The target is an HD-GYP domain-containing protein from Acidaminococcus.

Target sequence: MITIPQFLDFATDTDNTEIVQWFLKLLELKSHGLFLHSQQVANYAAATAIKMGLPLSEVNSIKTAALLHDIGQLAIPNIILARYPYFNIRERTAYRRHCEAGASMVENIPSFSQIRKIILHHHENWDGSGYPKRLKGVNIPIGSRIIAVANFY

Starting minibinder: SIFDKAMDFIRALSKTYRDAIEEVDPGNPALIKEFYEDMSQAIQVVGEQSNFSEEQIERLKEVMAQ

Predicted structure:
């Protein structure tokens, strides 16, 4: 049995499925560990969204956003990523940009509007201490909150 | 139009990387060179796996450099 996740977020839109696979191939090539981490986060996030009773379309968006949530790390130099989690201030600033970078990378895919928002805010904290916009509480997209819990250290 | 979406992705990635370097370590040519070399090789590999033509792969590398 193949253990590669079956991903059919948009059952009638093969272009969206193919482009997500293209992004994931790049992610895997840069970091197999990060690729596997993203798969695990996606599975937990989807299961959580289902248990919360969210609509299927929203569950699919959350799962896709979880698969891609760290895609913006492709825009961060490897020498900086190698310092994780012991970043200096400049390295931490660069690392934190992966949220905005990931959102930007899917910005021109019209059906990904909610996915983009979920990716953008997946490091916001309930108390407003997170990034990049310091959103707090219910202002944080539910998918971002689910992914943050699934991503917990 | 998977190729067009890949072009947009690479364009956004390259811009973001340059912006991050400019903010954190402005004008560090080693970091910029590392990025272009690593990503060009990655584009070659994944482009071939996606059955992009060599011309399409070269266009992706060109966009990444700009």

All structures here were computed, and every verdict on binding came from a prediction rather than a measurement.

## Candidate 1: F9V

We began with F9V, in the binder's first helix, where phenylalanine nestled among target W22, F23, L26, I71 and M105. Against the target, the variant was predicted to perform worse than the parent sequence, meaning the best design so far, and was dropped. Of those neighbours, valine reached only F23, probably being too short to fill this hydrophobic pocket.

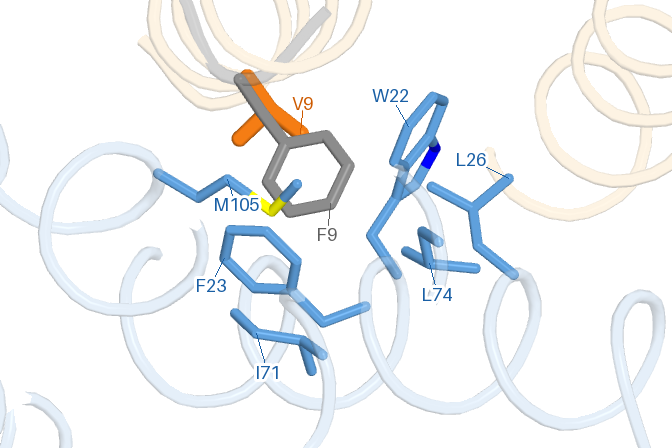
F9V beside target W22, F23, L26 and M105, with the old side chain gray, the new one orange and target residues blue. The close-ups each come from a single predicted structure, whose polar contacts are dashed; the text follows the consensus of the predictions, so the two can differ.

## Candidate 2: F9H

Next, F9H put histidine in place of the same pocket-filling ring. With this replacement, the target was expected to find the binder a far looser partner, so we kept phenylalanine. No reliable bound arrangement emerged. A smaller, polar ring plausibly suited these oily surroundings poorly.

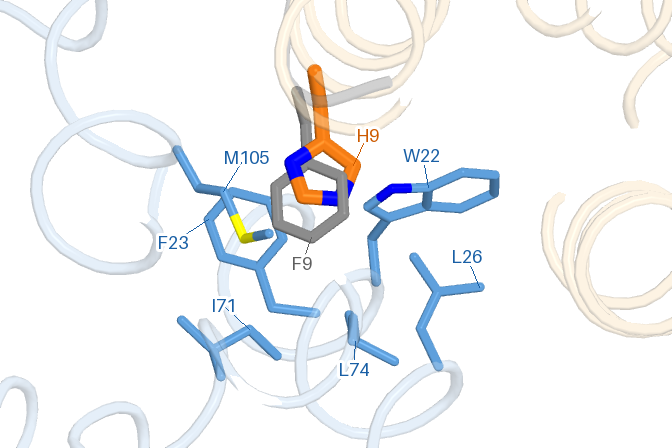
F9H with target W22, F23, L26 and M105.

## Candidate 3: E54D

E54D shortened an acidic side chain in the binder's third helix that had no lasting contact with the target. It left predicted binding essentially unaltered and was not adopted. Aspartate stayed clear of the target too, so presumably little was at stake.

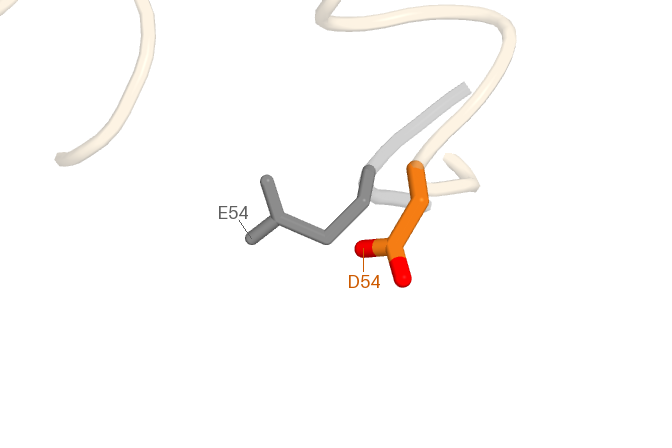
E54D, with no target residue near enough to draw.

## Candidate 4: F9Y

F9Y added a hydroxyl to the ring in the target's pocket. This candidate performed far worse than the parent sequence in the prediction and was discarded. Tyrosine kept target W22, F23, L26 and M105 but lost I71, and binder A12 lost target M105. Notice how much packing survived: the likely cost was accommodating a polar group in a snug, nonpolar space.

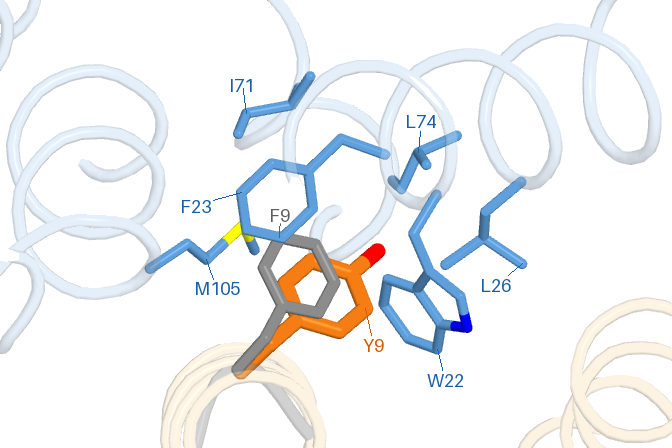
F9Y among target W22, F23, L26, I71 and M105.

## Candidate 5: F9M+A20T+E23Q+V24P

Four replacements came together in the first helix. Binder F9 filled the pocket, A20 grazed target R97, E23 formed a salt bridge with that arginine, and V24 rested on target R90. The modelled result was a looser partner, which we set aside.

Threonine gained packing on target A94 and R97, but methionine missed W22 and I71, glutamine gave up the salt bridge, and proline, which disrupts helices, only brushed R90. Any of those losses could have contributed.

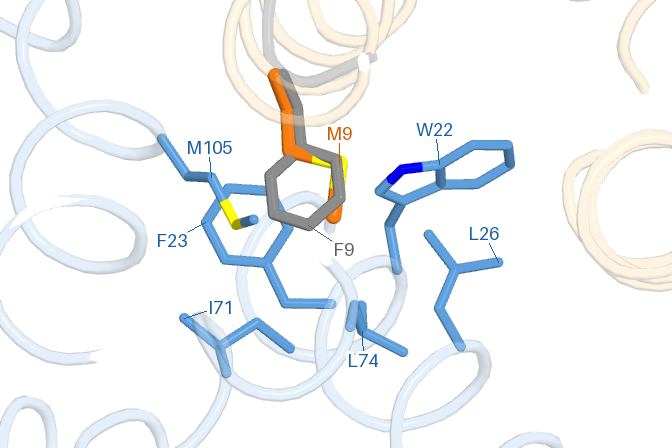
F9M with target W22, F23, L26, I71 and M105.

## Candidate 6: K5E+L31Y+E34D+A42E

Here binder K5 lay against target I19 and I109. In the second helix, L31 met target I79, E34 skimmed N78, and A42 met L29. The combination sharply reduced predicted binding and was rejected.

Only the faint contact at position 34 disappeared, so the contacts explained little. Perhaps the new glutamates sat badly, one near acidic target D15 and the other against a leucine.

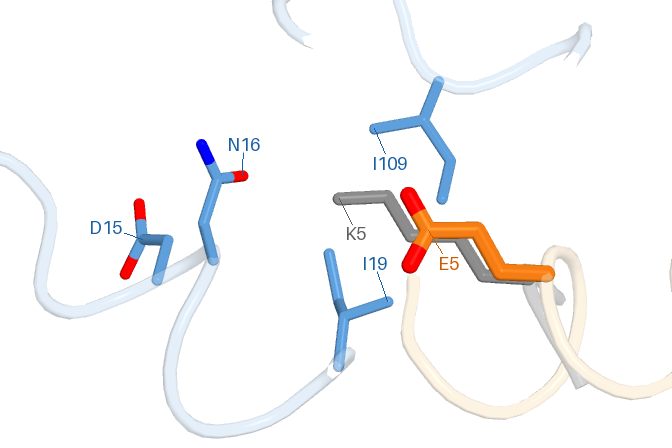
K5E near target D15, N16, I19 and I109.

## Candidate 7: Y17V

Y17V removed a first-helix ring lying across target A75, I76 and P77. The variant was computed to perform on par with the parent sequence, which stayed in place. Valine retained A75 and P77, and binder F35 also reached target P77, perhaps compensating for the missing bulk.

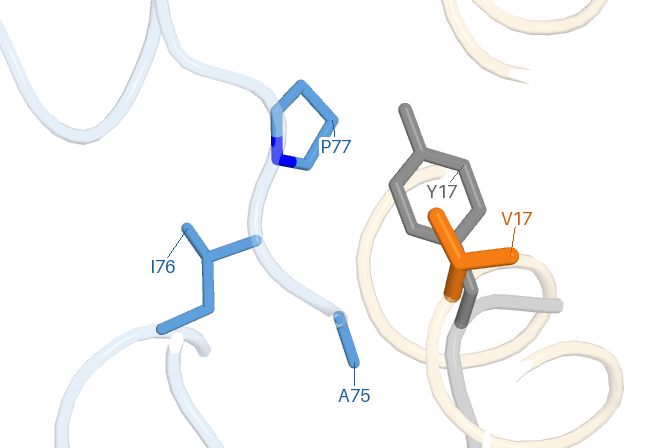
Y17V against target A75, I76 and P77.

## Candidate 8: F9L

F9L offered leucine to the five target residues around binder F9. The target was predicted to find this a looser partner, and we left it behind. Leucine touched target I19, F23 and M105, losing W22, L26 and I71. Hydrophobicity alone apparently did not reproduce the reach of a flat ring.

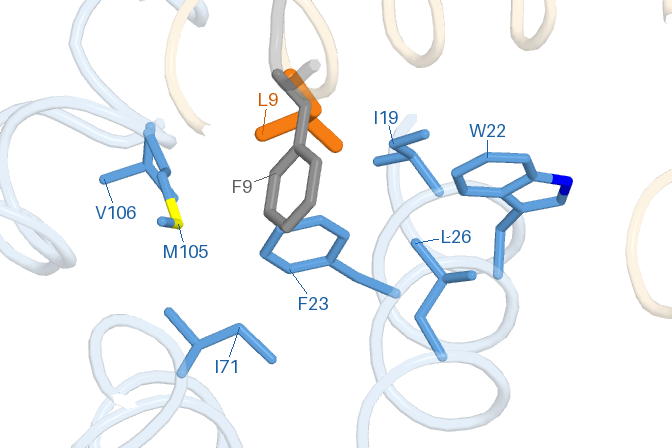
F9L with target I19, W22, F23, L26, I71 and M105.

## Candidate 9: I21A

I21A trimmed a first-helix residue that leaned on target P77. Modelled binding hardly changed, and isoleucine stayed. Alanine only grazed the proline, suggesting that this contact contributed little.

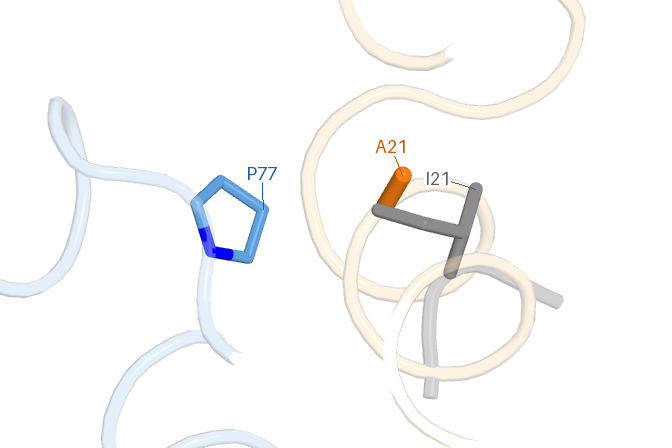
I21A beside target P77.

## Candidate 10: V46A

V46A trimmed a second-helix residue facing target W22, K25 and L26. This variant was predicted to outperform the parent sequence and took its place. Alanine kept all three contacts, while binder Q49 gained target K25 and binder I21 lost target P77. The smaller side chain, which also favors helices, may have let the two surfaces settle together more comfortably.

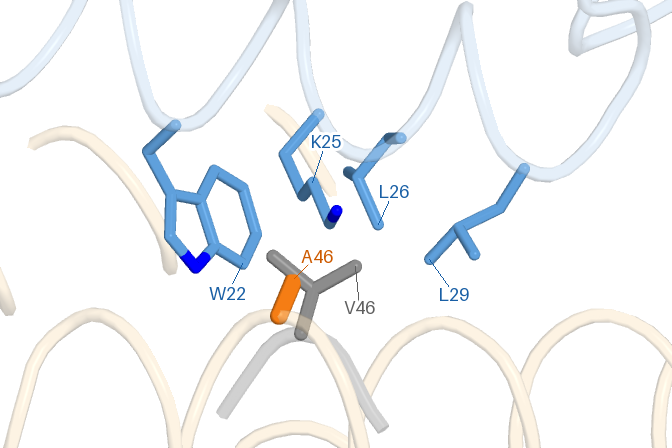
V46A facing target W22, K25, L26 and L29.

## Candidate 11: A6F+Y17I+D19N+I21K

Binder A6 sat against target W22, Y17 covered A75 through P77, D19 had a hydrogen bond to R97 involving the backbone, and I21 lightly touched P77. With all four replaced, we had a much looser predicted partner and did not keep it.

The binder shifted on the target. Phenylalanine still met W22, but isoleucine held only A75, and positions 19 and 21 lost steady contact. Crowding at position 6 was one possible cause, though nothing isolated it.

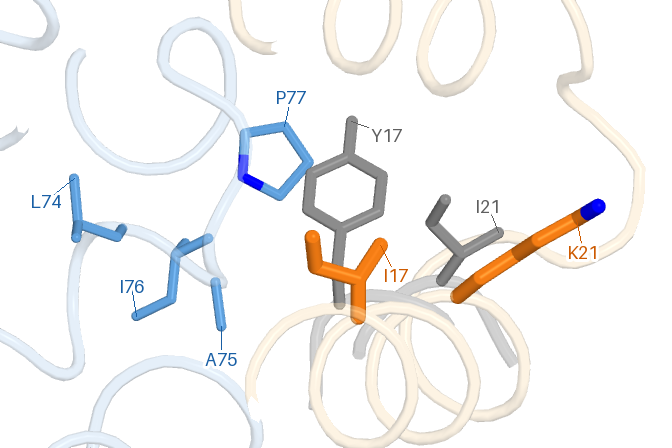
Y17I and I21K near target L74, A75, I76 and P77.

## Candidate 12: F9R+T16E+G47M+Q49Y

Binder F9 occupied its pocket, which now included target L74, and T16 touched target A75 and A101. In the second helix, G47 skimmed target W22 and Q49 lay on K25. These replacements greatly reduced computed binding and were abandoned.

The model found no dependable placement for the binder. Burying arginine's charge in a hydrophobic pocket was an obvious suspect, but the other three could have shared the blame.

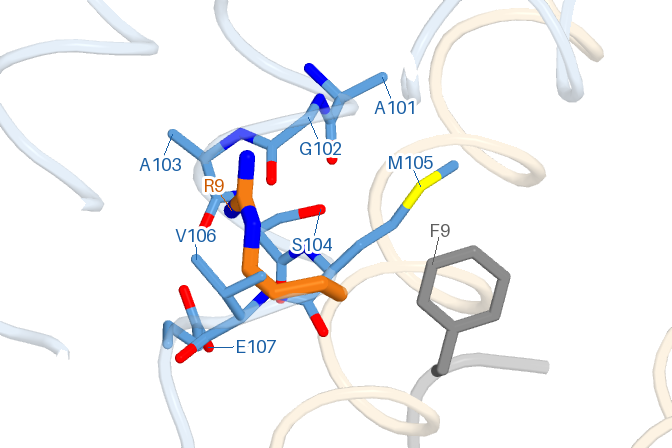
F9R, with the variant laid onto the earlier design's pose, near target A101, S104, M105 and V106.

## Candidate 13: F9L

F9L returned, now alongside A46, with the original ring touching target W22, F23, L26, I71, L74 and M105. Its predicted performance roughly matched the parent sequence, which we retained. Leucine held only F23 and M105, but binder F35 picked up target L74 and A75, and binder I21 regained target P77. Packing elsewhere may have offset the emptier pocket.

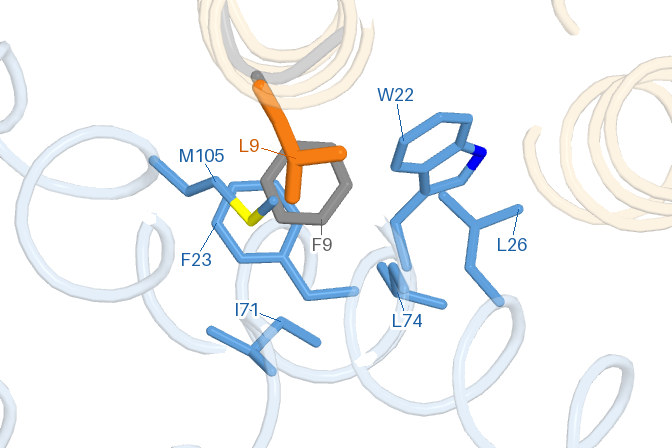
F9L amid target W22, F23, L26, I71, L74 and M105.

## Candidate 14: I2F+A6F+D8E+Y17F

Along the first helix, binder I2 touched target D15, E18 and I19, A6 met W22, D8 met N108, and Y17 spanned A75 through P77. The target was expected to find the fourfold variant a far looser partner, so it went no further.

The rings at positions 2 and 17 lost target D15 and I76 respectively, glutamate only brushed N108, and binder K5 lost its hydrogen bond to target N16. Added bulk near the helix's start may have disturbed the fit, although A6F was never tested alone.

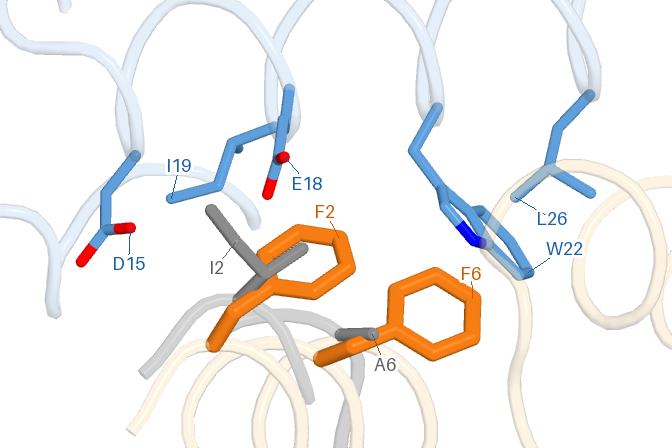
I2F and A6F with target D15, E18, I19, W22 and L26.

## Candidate 15: E23K

E23K reversed the charge of a binder residue that touched target R90 and T93 and formed a salt bridge with R97. Predicted binding stayed about the same, and the replacement was not taken up. That was despite lysine putting a positive charge near R97. The salt bridge evidently mattered little, perhaps because water screened these charges.

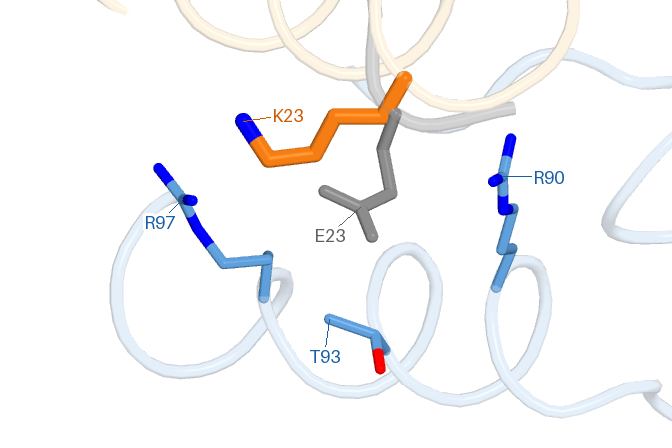
E23K near target R90, T93 and R97.

## Candidate 16: T16N

T16N changed the first-helix threonine resting on target A75 and A101. The variant performed better in the prediction and became the parent sequence. Asparagine kept A101 and hydrogen bonded to target S104. Meanwhile, binder D19 took over the salt bridge to target R97 from binder E23, and binder F9 lost target W22. The amide's reach to a polar partner plausibly explained the gain.

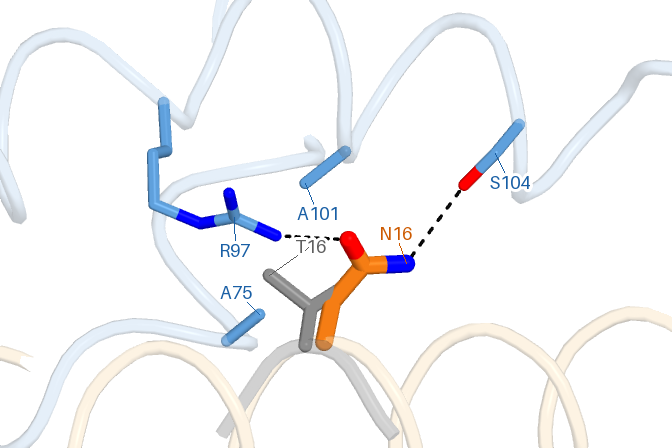
T16N with target A75, R97, A101 and S104.

## Candidate 17: F9L

F9L was then tried with both binder N16 and A46 present, where phenylalanine contacted target F23, L26, I71, L74 and M105. This time the modelled partner was far looser, and phenylalanine remained. Leucine held only F23, and a new hydrogen bond from binder S50 to target W22 apparently could not compensate. The cost of the same replacement thus depended on the surrounding sequence.

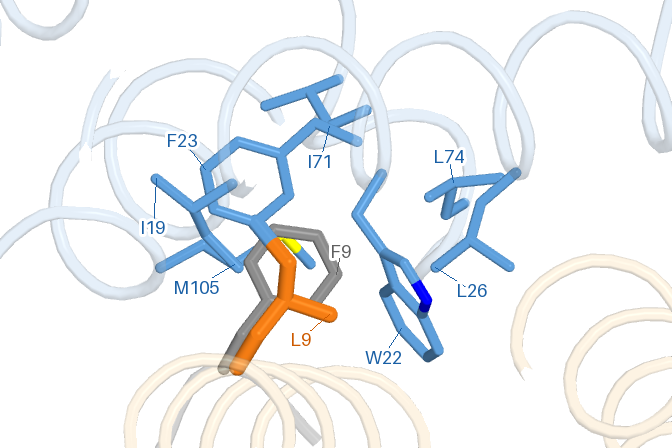
F9L with target I19, W22, F23, L26, I71, L74 and M105.

## Candidate 18: F9H

F9H revisited those same five pocket contacts. It reduced predicted binding and was dropped. Histidine now found a definite position, hydrogen bonding to target W22 and packing with W22, F23 and M105, but missing L26, I71 and L74. The polar bond seemed a poor trade for that nonpolar packing.

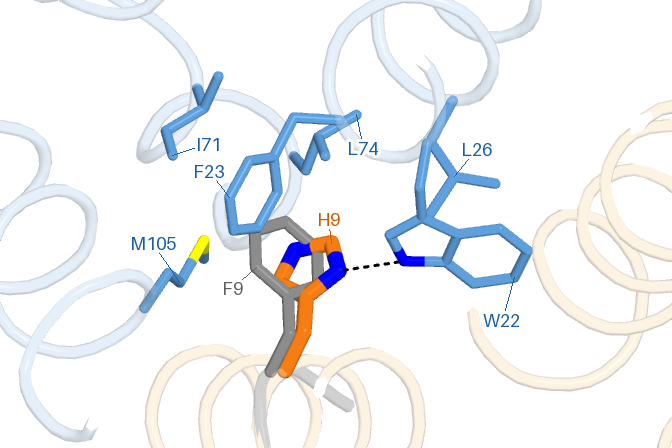
F9H among target W22, F23, L26, I71, L74 and M105.

## Candidate 19: M7A+E23I+P29K+G47S

Binder M7 and P29 had no lasting target contacts, E23 lay on target T93 and A94, and G47 skimmed target W22. The combined variant was predicted to outperform the parent sequence, and all four replacements were kept.

Isoleucine added packing against target R90, serine hydrogen bonded to W22, and binder F9 regained that tryptophan as binder A46 lost it. Positions 7 and 29 stayed off the target. The new contacts offered a plausible explanation, but no single replacement could be credited.

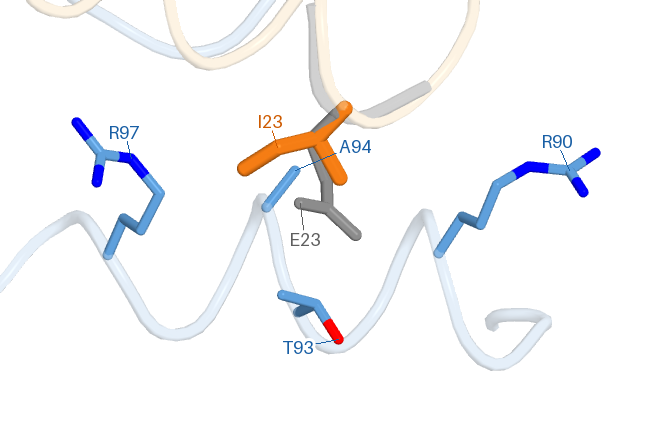
E23I against target R90, T93, A94 and R97.

## The design and its target

The best design overall carried M7A+T16N+E23I+P29K+V46A+G47S. It was predicted to bind far better than the starting minibinder, and its interface was modelled with confidence.

Final sequence: SIFDKAADFIRALSKNYRDAIEIVDPGNKALIKEFYEDMSQAIQVASEQSNFSEEQIERLKEVMAQ

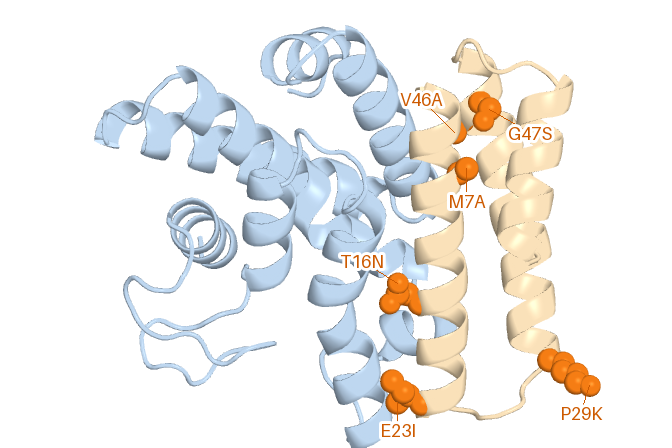
The whole final complex, with the target pale blue, the binder pale orange and side chains that differ from the start as orange spheres.

So what did this target want? Above all, the predictions favored phenylalanine at binder position 9, filling the pocket of target W22, F23, L26, I71, L74 and M105, with binder A6, I10, A12 and L13 packed around it. Smaller or more polar replacements never improved on it. The predictions also favored asparagine at binder position 16, within hydrogen-bonding reach of target S104 and R97, and a small alanine at binder position 46, against target K25 and L26.

Isoleucine at binder position 23 and serine at 47 were favored only as part of a group, the first packing along target R90, T93 and A94, the second hydrogen bonding to W22. Binder positions 17 and 21 tolerated smaller hydrophobic side chains, and 23 tolerated a charge reversal. The predictions argued against underfilling the central pocket or putting polar groups into it and, more tentatively, against bulk at binder position 6 beside target W22.